Side-chain replacements in a minibinder directed at Cas4

This site on the CRISPR-associated exonuclease Cas4 from Bacillota posed a problem of mixed chemistry. Leucines and aromatic rings lay among charged side chains and polar backbone groups, spread over helices, strands and loops. A binder had to cover the nonpolar surface while offering partners to any polar groups that it removed from water.

The target sequence was: MGSMIGEHWPVNGTLVWYYTICHRQVWLMARQLTPDEDDDNVAIGRFIHEHSYRRDRHELAVGNIRIDLMQASRDEVLIAEIKKSSRFLESARLQLKYYLFVLKSLGLDFKGVLLVPEERKRELVTLEEEDLVEIERIIGEIRRIIDSPVPPPAVRTRWCRPCAYAEFCWA

The starting design, a helical minibinder of 67 residues, was: MISKEEEKEIEENIREIRRLAKKKGDDEMAQIAGLIAAYFYSKEGLKNPKIRKKLIKVLRRIIRRLR

Structure prediction before any mutation:
């Protein structure tokens, strides 16, 4: 039922996040093999983009992070707030760098800040030359994954326990 | 501080981006455009016409990429 072809799903920050966690999940998400609709992480992404941009803030919520834009002093800053522990810090950092990369390609040179409020952690994130190369490589890898008619092999990891697609892989 | 012409253009560009993004299944690009529009209407955007002009150019670029 529905499209089984990996074509036409654009690479986005959600897929970049999951690329750091599980390549098979990237493939499943791109084919819109929806986990249980009660999964709050998936539902939140859809809900947020329907809100008006004229109010106080316009948020981009993906997985366990929330991204806002604000101006700090003379810099425009993209704030990525991690709602849970720093366990996902590397995934969040890459996703924030991806958004900085997208904005830079559109002509906006922003800086980023990762926040883990529950742990009182903050980290300045800037986009360096090696980041541009790495992000382009990752985008290409994601494209290859989603264009493949065959999913990457299932590999059991600690991330399978909270994964909304666990039944697809291990049923 | 926003002219009628600026407001008309940003609203038309956002509408077009949402239409094109939906057609392409690119919900995230529409969300990025919304973030840009929010910045346009922020205190900083309202005070600085150079920022507003830049943001309009960015929205035009998004439209070209979605077409």
């Amino acid at each position: 039922m529905g499209s089984m072809i990996g074509e036409h799903w654009p690479v986005n920050g959600t897929l970049v996040w999951y690329y750091t966690i599980c390549h098979r999940q990237v493939w499943l998400m791109a084919r819109q093999l929806t986990p249980d609709e009660d999964d709050d992480n998936v539902a939140i992404g859809r809900f947020i983009h329907e809100h008006s941009y004229r109010r106080d803030r316009h948020e981009l919520a993906v997985g366990n992070i929330r991204i806002d834009l604000m101006q700090a002093s003379r810099d425009e800053v993209l704030i990525a707030e991690i709602k849970k522990s720093s366990r996902f810090l590397e995934s969040a950092r890459l996703q924030l760098k991806y958004y900085l990369f997208v904005l830079k390609s559109l002509g906006l040179d922003f800086k980023g800040v990762l926040l883990v409020p529950e742990e009182r952690k903050r980290e300045l994130v800037t986009l360096e030359e090696e980041d541009l190369v790495e992000i382009e490589r990752i985008i290409g890898e994601i494209r290859r994954i989603i264009d493949s008619p065959v999913p990457p092999p299932a590999v059991r990891t600690r991330w399978c326990r909270p994964c909304a697609y666990a039944e697809f892989c291990w049923a | 501080m926003i002219s009628k012409e600026e407001e008309k253009e940003i609203e038309e560009n956002i509408r077009e981006i949402r239409r094109l993004a939906k057609k392409k299944g690119d919900d995230e690009m529409a969300q990025i455009a919304g973030l840009i529009a929010a910045y346009f209407y922020s205190k900083e955007g309202l005070k600085n016409p150079k920022i507003r002009k830049k943001l309009i150019k960015v929205l035009r670029r998004i439209i070209r990429r979605l077409r």

All structures and binding outcomes described here were produced by computation, and none was measured. Each mutant carried one replacement and was compared with the current lead, the best design up to that point, from which it was made.

(1) V58I, in helix 4 of the binder, underperformed the starting design in silico by a wide margin. Isoleucine lay against target Leu106 and Leu108, as valine had, but the binder shifted, separating its Asp26 from target Pro10 and its Ile36 from target Leu108. The position may have had too little room for an additional carbon.

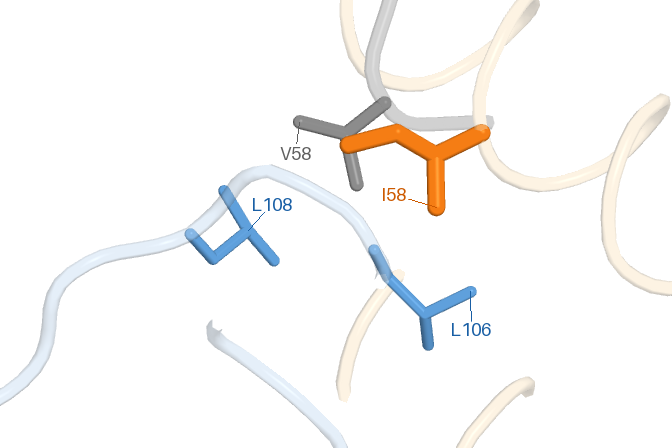
V58I beside target Leu106 and Leu108, with the old side chain in gray, the new one in orange and target residues in blue. Throughout, dashed lines are the polar contacts of just the one model drawn; the text follows the consensus of the predictions, so the two can differ.

(2) With V58L at the same position, predicted affinity was far lower. Valine had rested on target Leu106 and Leu108, whereas the leucine mutant could not be placed reliably on the target. Since both larger side chains were hydrophobic, size and shape were the likelier difficulty.

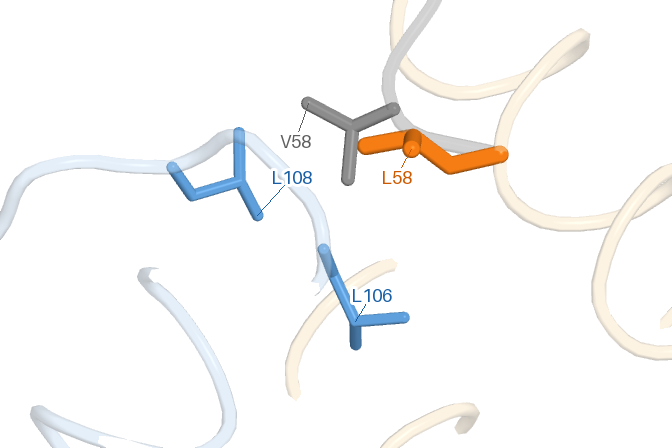
V58L, shown with target Leu106 and Leu108.

(3) The predicted effect of L35D, in helix 2, was strongly negative. Leucine had packed against target His58 and Leu69, and no dependable binding arrangement emerged with aspartate. Removing a carboxylate from water is costly, which probably made it a poor substitute at this patch.

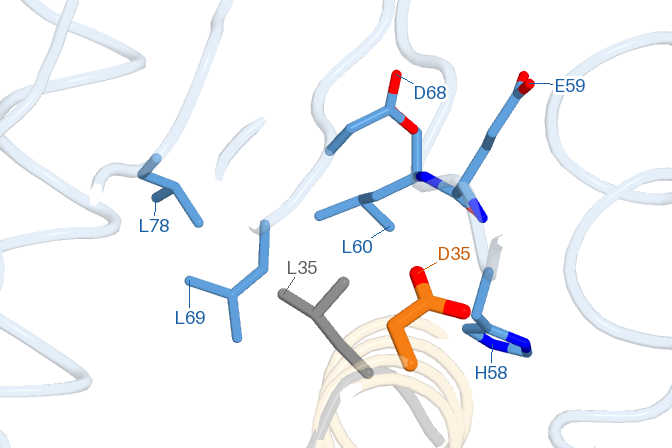
L35D superimposed on the earlier pose, near target His58, Leu60 and Leu69.

(4) R18M, in helix 1, also underperformed severely in silico. Arginine had lain against target Tyr53, while the mutant's position on the target was uncertain. A guanidinium group can interact favorably with an aromatic ring, so methionine may have supplied length without the necessary charge or polarity.

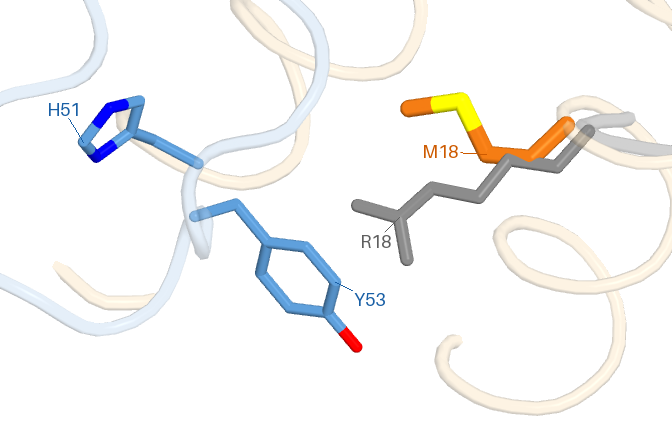
R18M overlaid on the earlier pose, with target His51 and Tyr53.

(5) G34N, in helix 2, outperformed the starting design in silico and became the current lead. Glycine had only grazed target Tyr53; asparagine reached target Ile48 as the binder adjusted its position. Adding a side chain probably filled unused space, and replacing a flexible glycine may also have steadied the helix. Subsequent mutants retained Asn34.

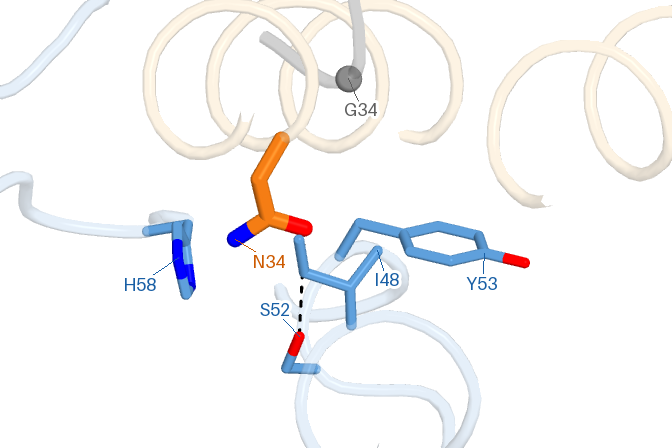
G34N among target Ile48, Ser52, Tyr53 and His58.

(6) For E28N, in helix 2, predicted affinity was much lower than for the current lead. Glutamate had packed against target Asn12, Val62 and Tyr99, with hydrogen bonds to Thr14, Tyr99 and the backbone of Gly13 and Thr14. In a shifted pose, asparagine engaged target Tyr98 instead. Being both shorter and neutral, it apparently could not sustain the network, and new contacts from binder Gln31 and Ile32 did not compensate.

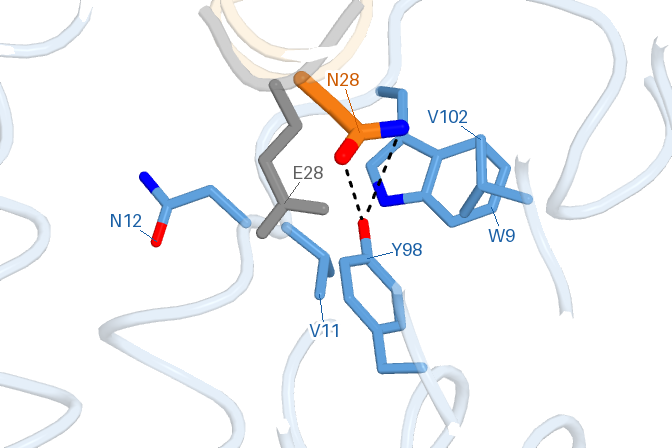
E28N near target Asn12, Tyr98 and Val102, with the old binder superimposed on the new pose.

(7) The replacement A38F, in helix 2, left predicted affinity essentially unchanged and was not retained. Alanine had scarcely reached target Tyr53 and His58, whereas phenylalanine settled against Phe47 and His58. The binder moved, gaining contacts such as that of its Ile36 with target Leu103, but losing others, including that of its Val58 with target Leu106. The gains and losses seemed to cancel.

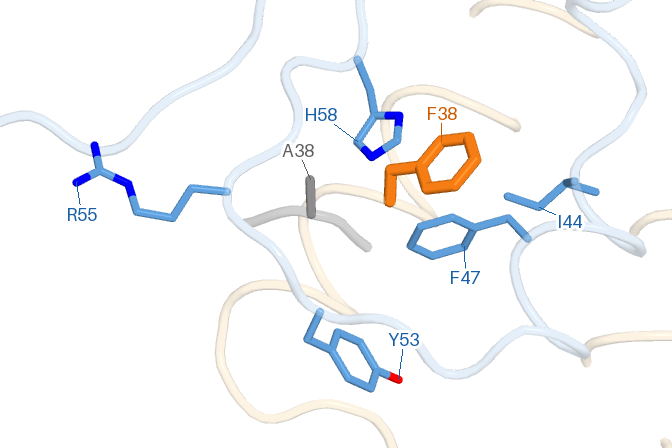
A38F with target Phe47, Tyr53 and His58.

(8) E11F, in helix 1, had a large negative predicted effect. Glutamate had formed a salt bridge with target Arg54 and had both touched and hydrogen-bonded to target Tyr53. Phenylalanine, which lacks the groups for either polar interaction, found no lasting partner. The pose changed, and binder Tyr41 also lost its packing against target Tyr53.

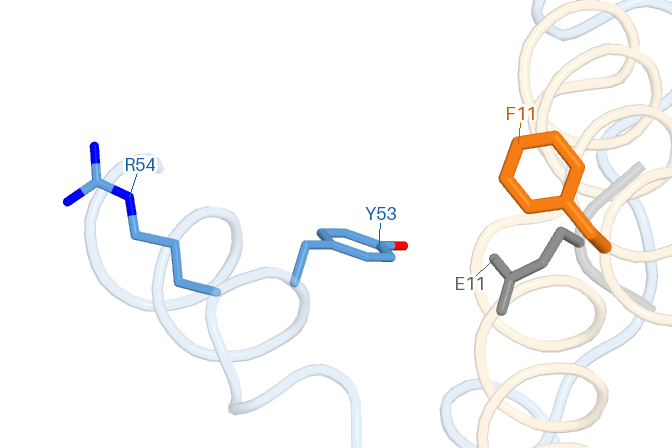
E11F next to target Tyr53 and Arg54.

(9) The Y39N mutant, altered in helix 2, greatly underperformed the current lead in silico. Tyrosine had covered target Leu69, Met70 and Glu76 and hydrogen-bonded to the last, while asparagine merely brushed Leu69. Binder Tyr41 and Glu44 also lost contacts as the pose moved. The ring probably mattered both as a packing surface and as a rigid spacer for the hydroxyl.

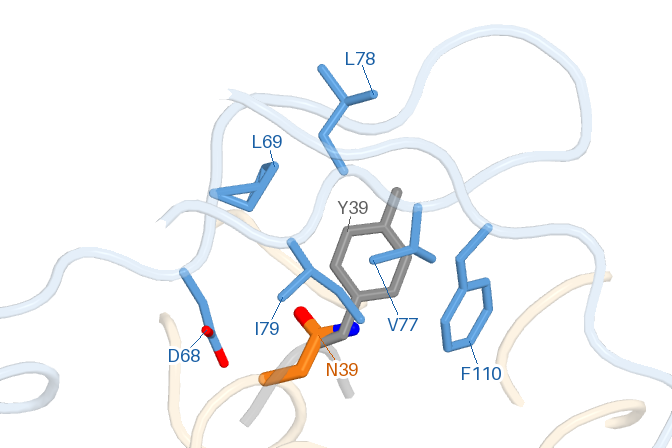
Y39N near target Leu69 and Phe110, with the old binder overlaid on the new pose.

(10) With E11S, in helix 1, predicted affinity was lower. The binder shifted, and serine kept none of glutamate's interactions with target Tyr53 and Arg54. Polarity without reach or charge thus appeared insufficient. The penalty was milder than with phenylalanine, perhaps because a small side chain was easier to accommodate.

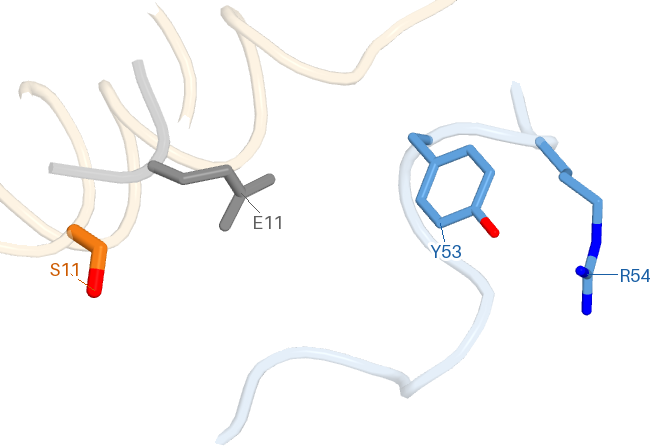
E11S, shown with target Tyr53 and Arg54.

(11) In helix 4, R65I had a negative predicted effect. Arginine had hydrogen-bonded to target Ser105 and leaned on Leu106; isoleucine kept only a glancing contact with Leu106. The repositioned binder gained contacts through its Glu28 and Ala38 but lost one through Asp26. A long side chain with a polar tip seemed better suited to the end of this target helix.

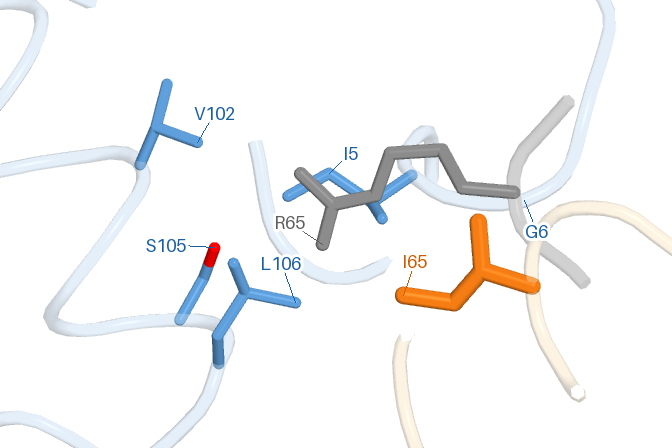
R65I alongside target Val102, Ser105 and Leu106.

(12) E28D, in helix 2, underperformed in silico. Aspartate preserved the charge, the packing against target Asn12 and Tyr99, and the hydrogen bonds to Tyr99 and the Gly13 backbone. It lost target Val62 and both bonds to Thr14, presumably because it was one methylene shorter. Added contacts between binder Arg65 and target Ser105 did not make up the difference.

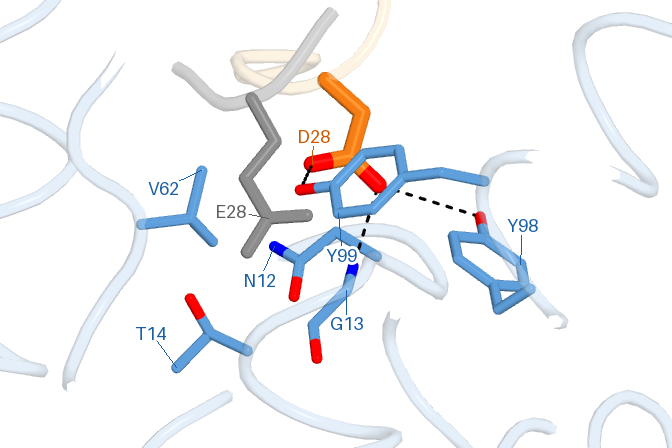
E28D among target Asn12, Gly13, Thr14, Val62 and Tyr99.

(13) Predicted affinity for E28Q was likewise lower. Glutamine matched glutamate's length and still hydrogen-bonded to target Gly13, Thr14 and Tyr99, but lost the Thr14 backbone bond and the packing against Val62 and Tyr99. Binder Glu44, Lys54 and Arg65 lost contacts in the accompanying shift. The full network probably required a charged group with two acceptor oxygens.

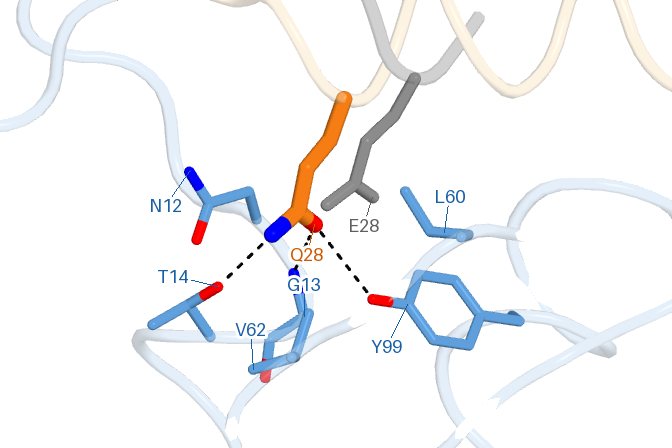
E28Q with target Asn12, Gly13, Thr14 and Tyr99.

(14) For E28M, the predicted effect was negative. Methionine lay against target Asn12, Tyr98, Tyr99 and Val102, and binder Gln31 and Ile32 gained contacts, but all of glutamate's hydrogen bonds disappeared. Nonpolar packing appeared to be only a partial substitute. Across this position, retaining either length or charge seemed to limit the penalty, and asparagine had retained neither.

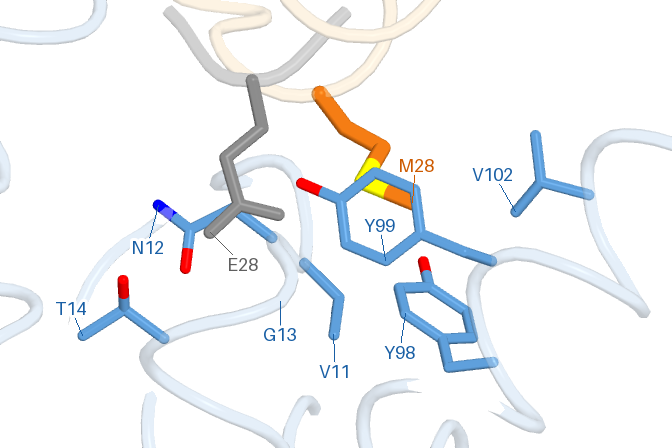
E28M beside target Asn12, Tyr98, Tyr99 and Val102.

(15) Y41D, in helix 2, underperformed the current lead in silico. Tyrosine had packed against target Tyr53 and Arg54 and hydrogen-bonded to the arginine. Aspartate made no persistent contact in the altered pose. Although its charge complemented that of target Arg54, it probably lacked the reach and surface of the ring.

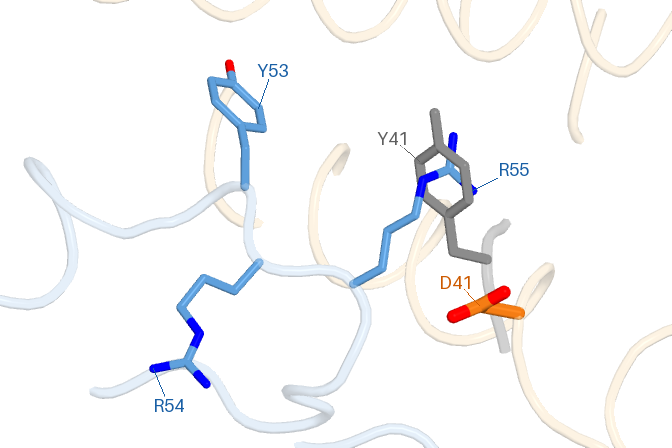
Y41D near target Tyr53, Arg54 and Arg55.

(16) With G25V, in the loop between helices 1 and 2, predicted affinity was far lower. Glycine had made marginal contact with target Trp9 and Pro10, and valine held no stable contact. As the pose moved, binder Asp26 left target Pro10 and binder Tyr39 lost its hydrogen bond to target Glu76. Glycine's own contacts did not explain so large an effect; the loop may have needed a backbone conformation unfavorable to valine.

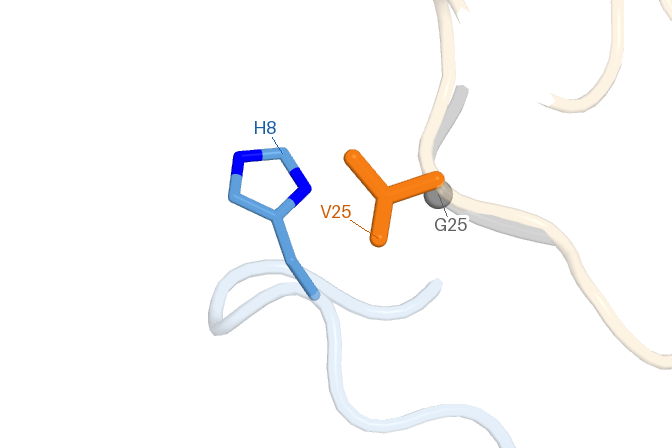
G25V and target His8, with the old binder superimposed on the new pose.

(17) L35V, in helix 2, had a negative predicted effect. In the current lead, leucine rested on target His58 and Leu60, whereas valine met Leu69 in a shifted pose. The penalty was smaller than aspartate had incurred in the starting design, suggesting that nonpolar character helped but that leucine's reach also counted.

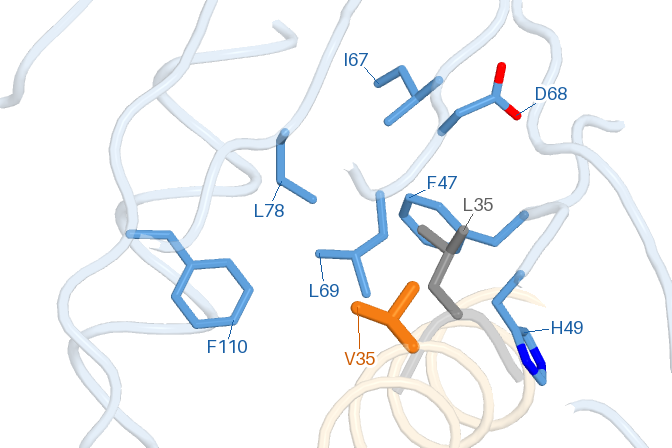
L35V among target Ile67, Asp68 and Leu69.

(18) Q31G, in helix 2, gave higher predicted affinity and was carried forward. Glutamine had packed against target Leu60, which glycine hardly reached. The binder repositioned, however, bringing its Leu35 onto target Ile67 and its Lys54 into a salt bridge with target Glu76. Removing the side chain may have allowed a better overall fit, outweighing glycine's usual cost in a helix.

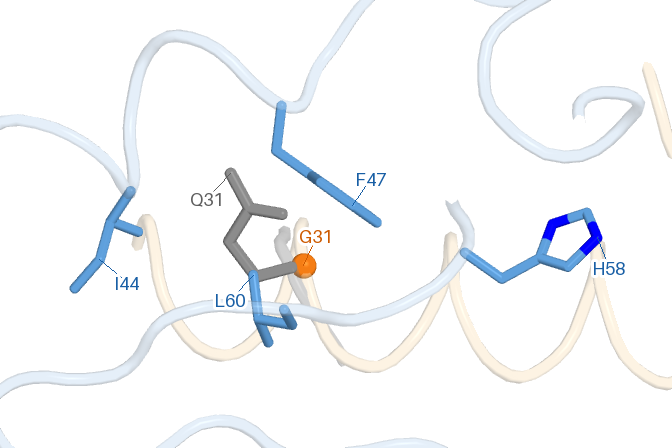
Q31G with target Ile44, Phe47, His58 and Leu60.

The best design overall combined G34N and Q31G. It far outperformed the starting design in silico, and its interface was predicted with confidence.

Its sequence was: MISKEEEKEIEENIREIRRLAKKKGDDEMAGIANLIAAYFYSKEGLKNPKIRKKLIKVLRRIIRRLR

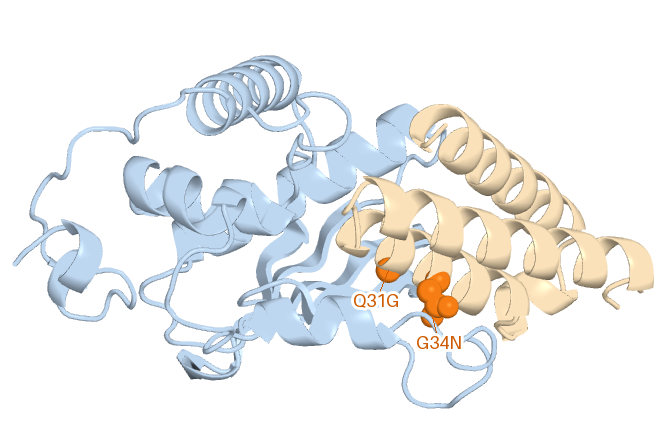
The final complex, with the target in pale blue, the binder in pale orange and the replacements Q31G and G34N marked by orange spheres.

Taken together, the predictions favored a binder with closely fitted nonpolar packing and long polar side chains that reached their partners. Helix 2 carried much of the interface. Binder position 28 was best served by glutamate, which bonded to target Gly13, Thr14 and Tyr99, and position 35 by leucine, which finally lay across target Leu60, Ile67 and Leu69. Tyrosines at binder positions 39 and 41 combined packing with hydrogen bonds to target Glu76 and Arg54, respectively. Glycine was preferred to glutamine at position 31, yet asparagine was preferred to glycine at position 34, where it ended against target Phe47.

Elsewhere in the binder, the predictions favored glutamate at position 11 for target Tyr53 and Arg54, arginine at 18, which finally bonded to the backbone of target Ile48, and arginine at 65 for target Ser105. They also favored a compact valine at 58 against target Leu106 and Leu108, and glycine at loop position 25. They disfavored enlarging either of these two residues, placing a carboxylate at position 35, trading the tyrosines for small polar residues, and shortening or neutralizing the charged side chains tested. Added bulk at position 38 brought no predicted gain, so a new local contact had to be weighed against its effect on the whole interface.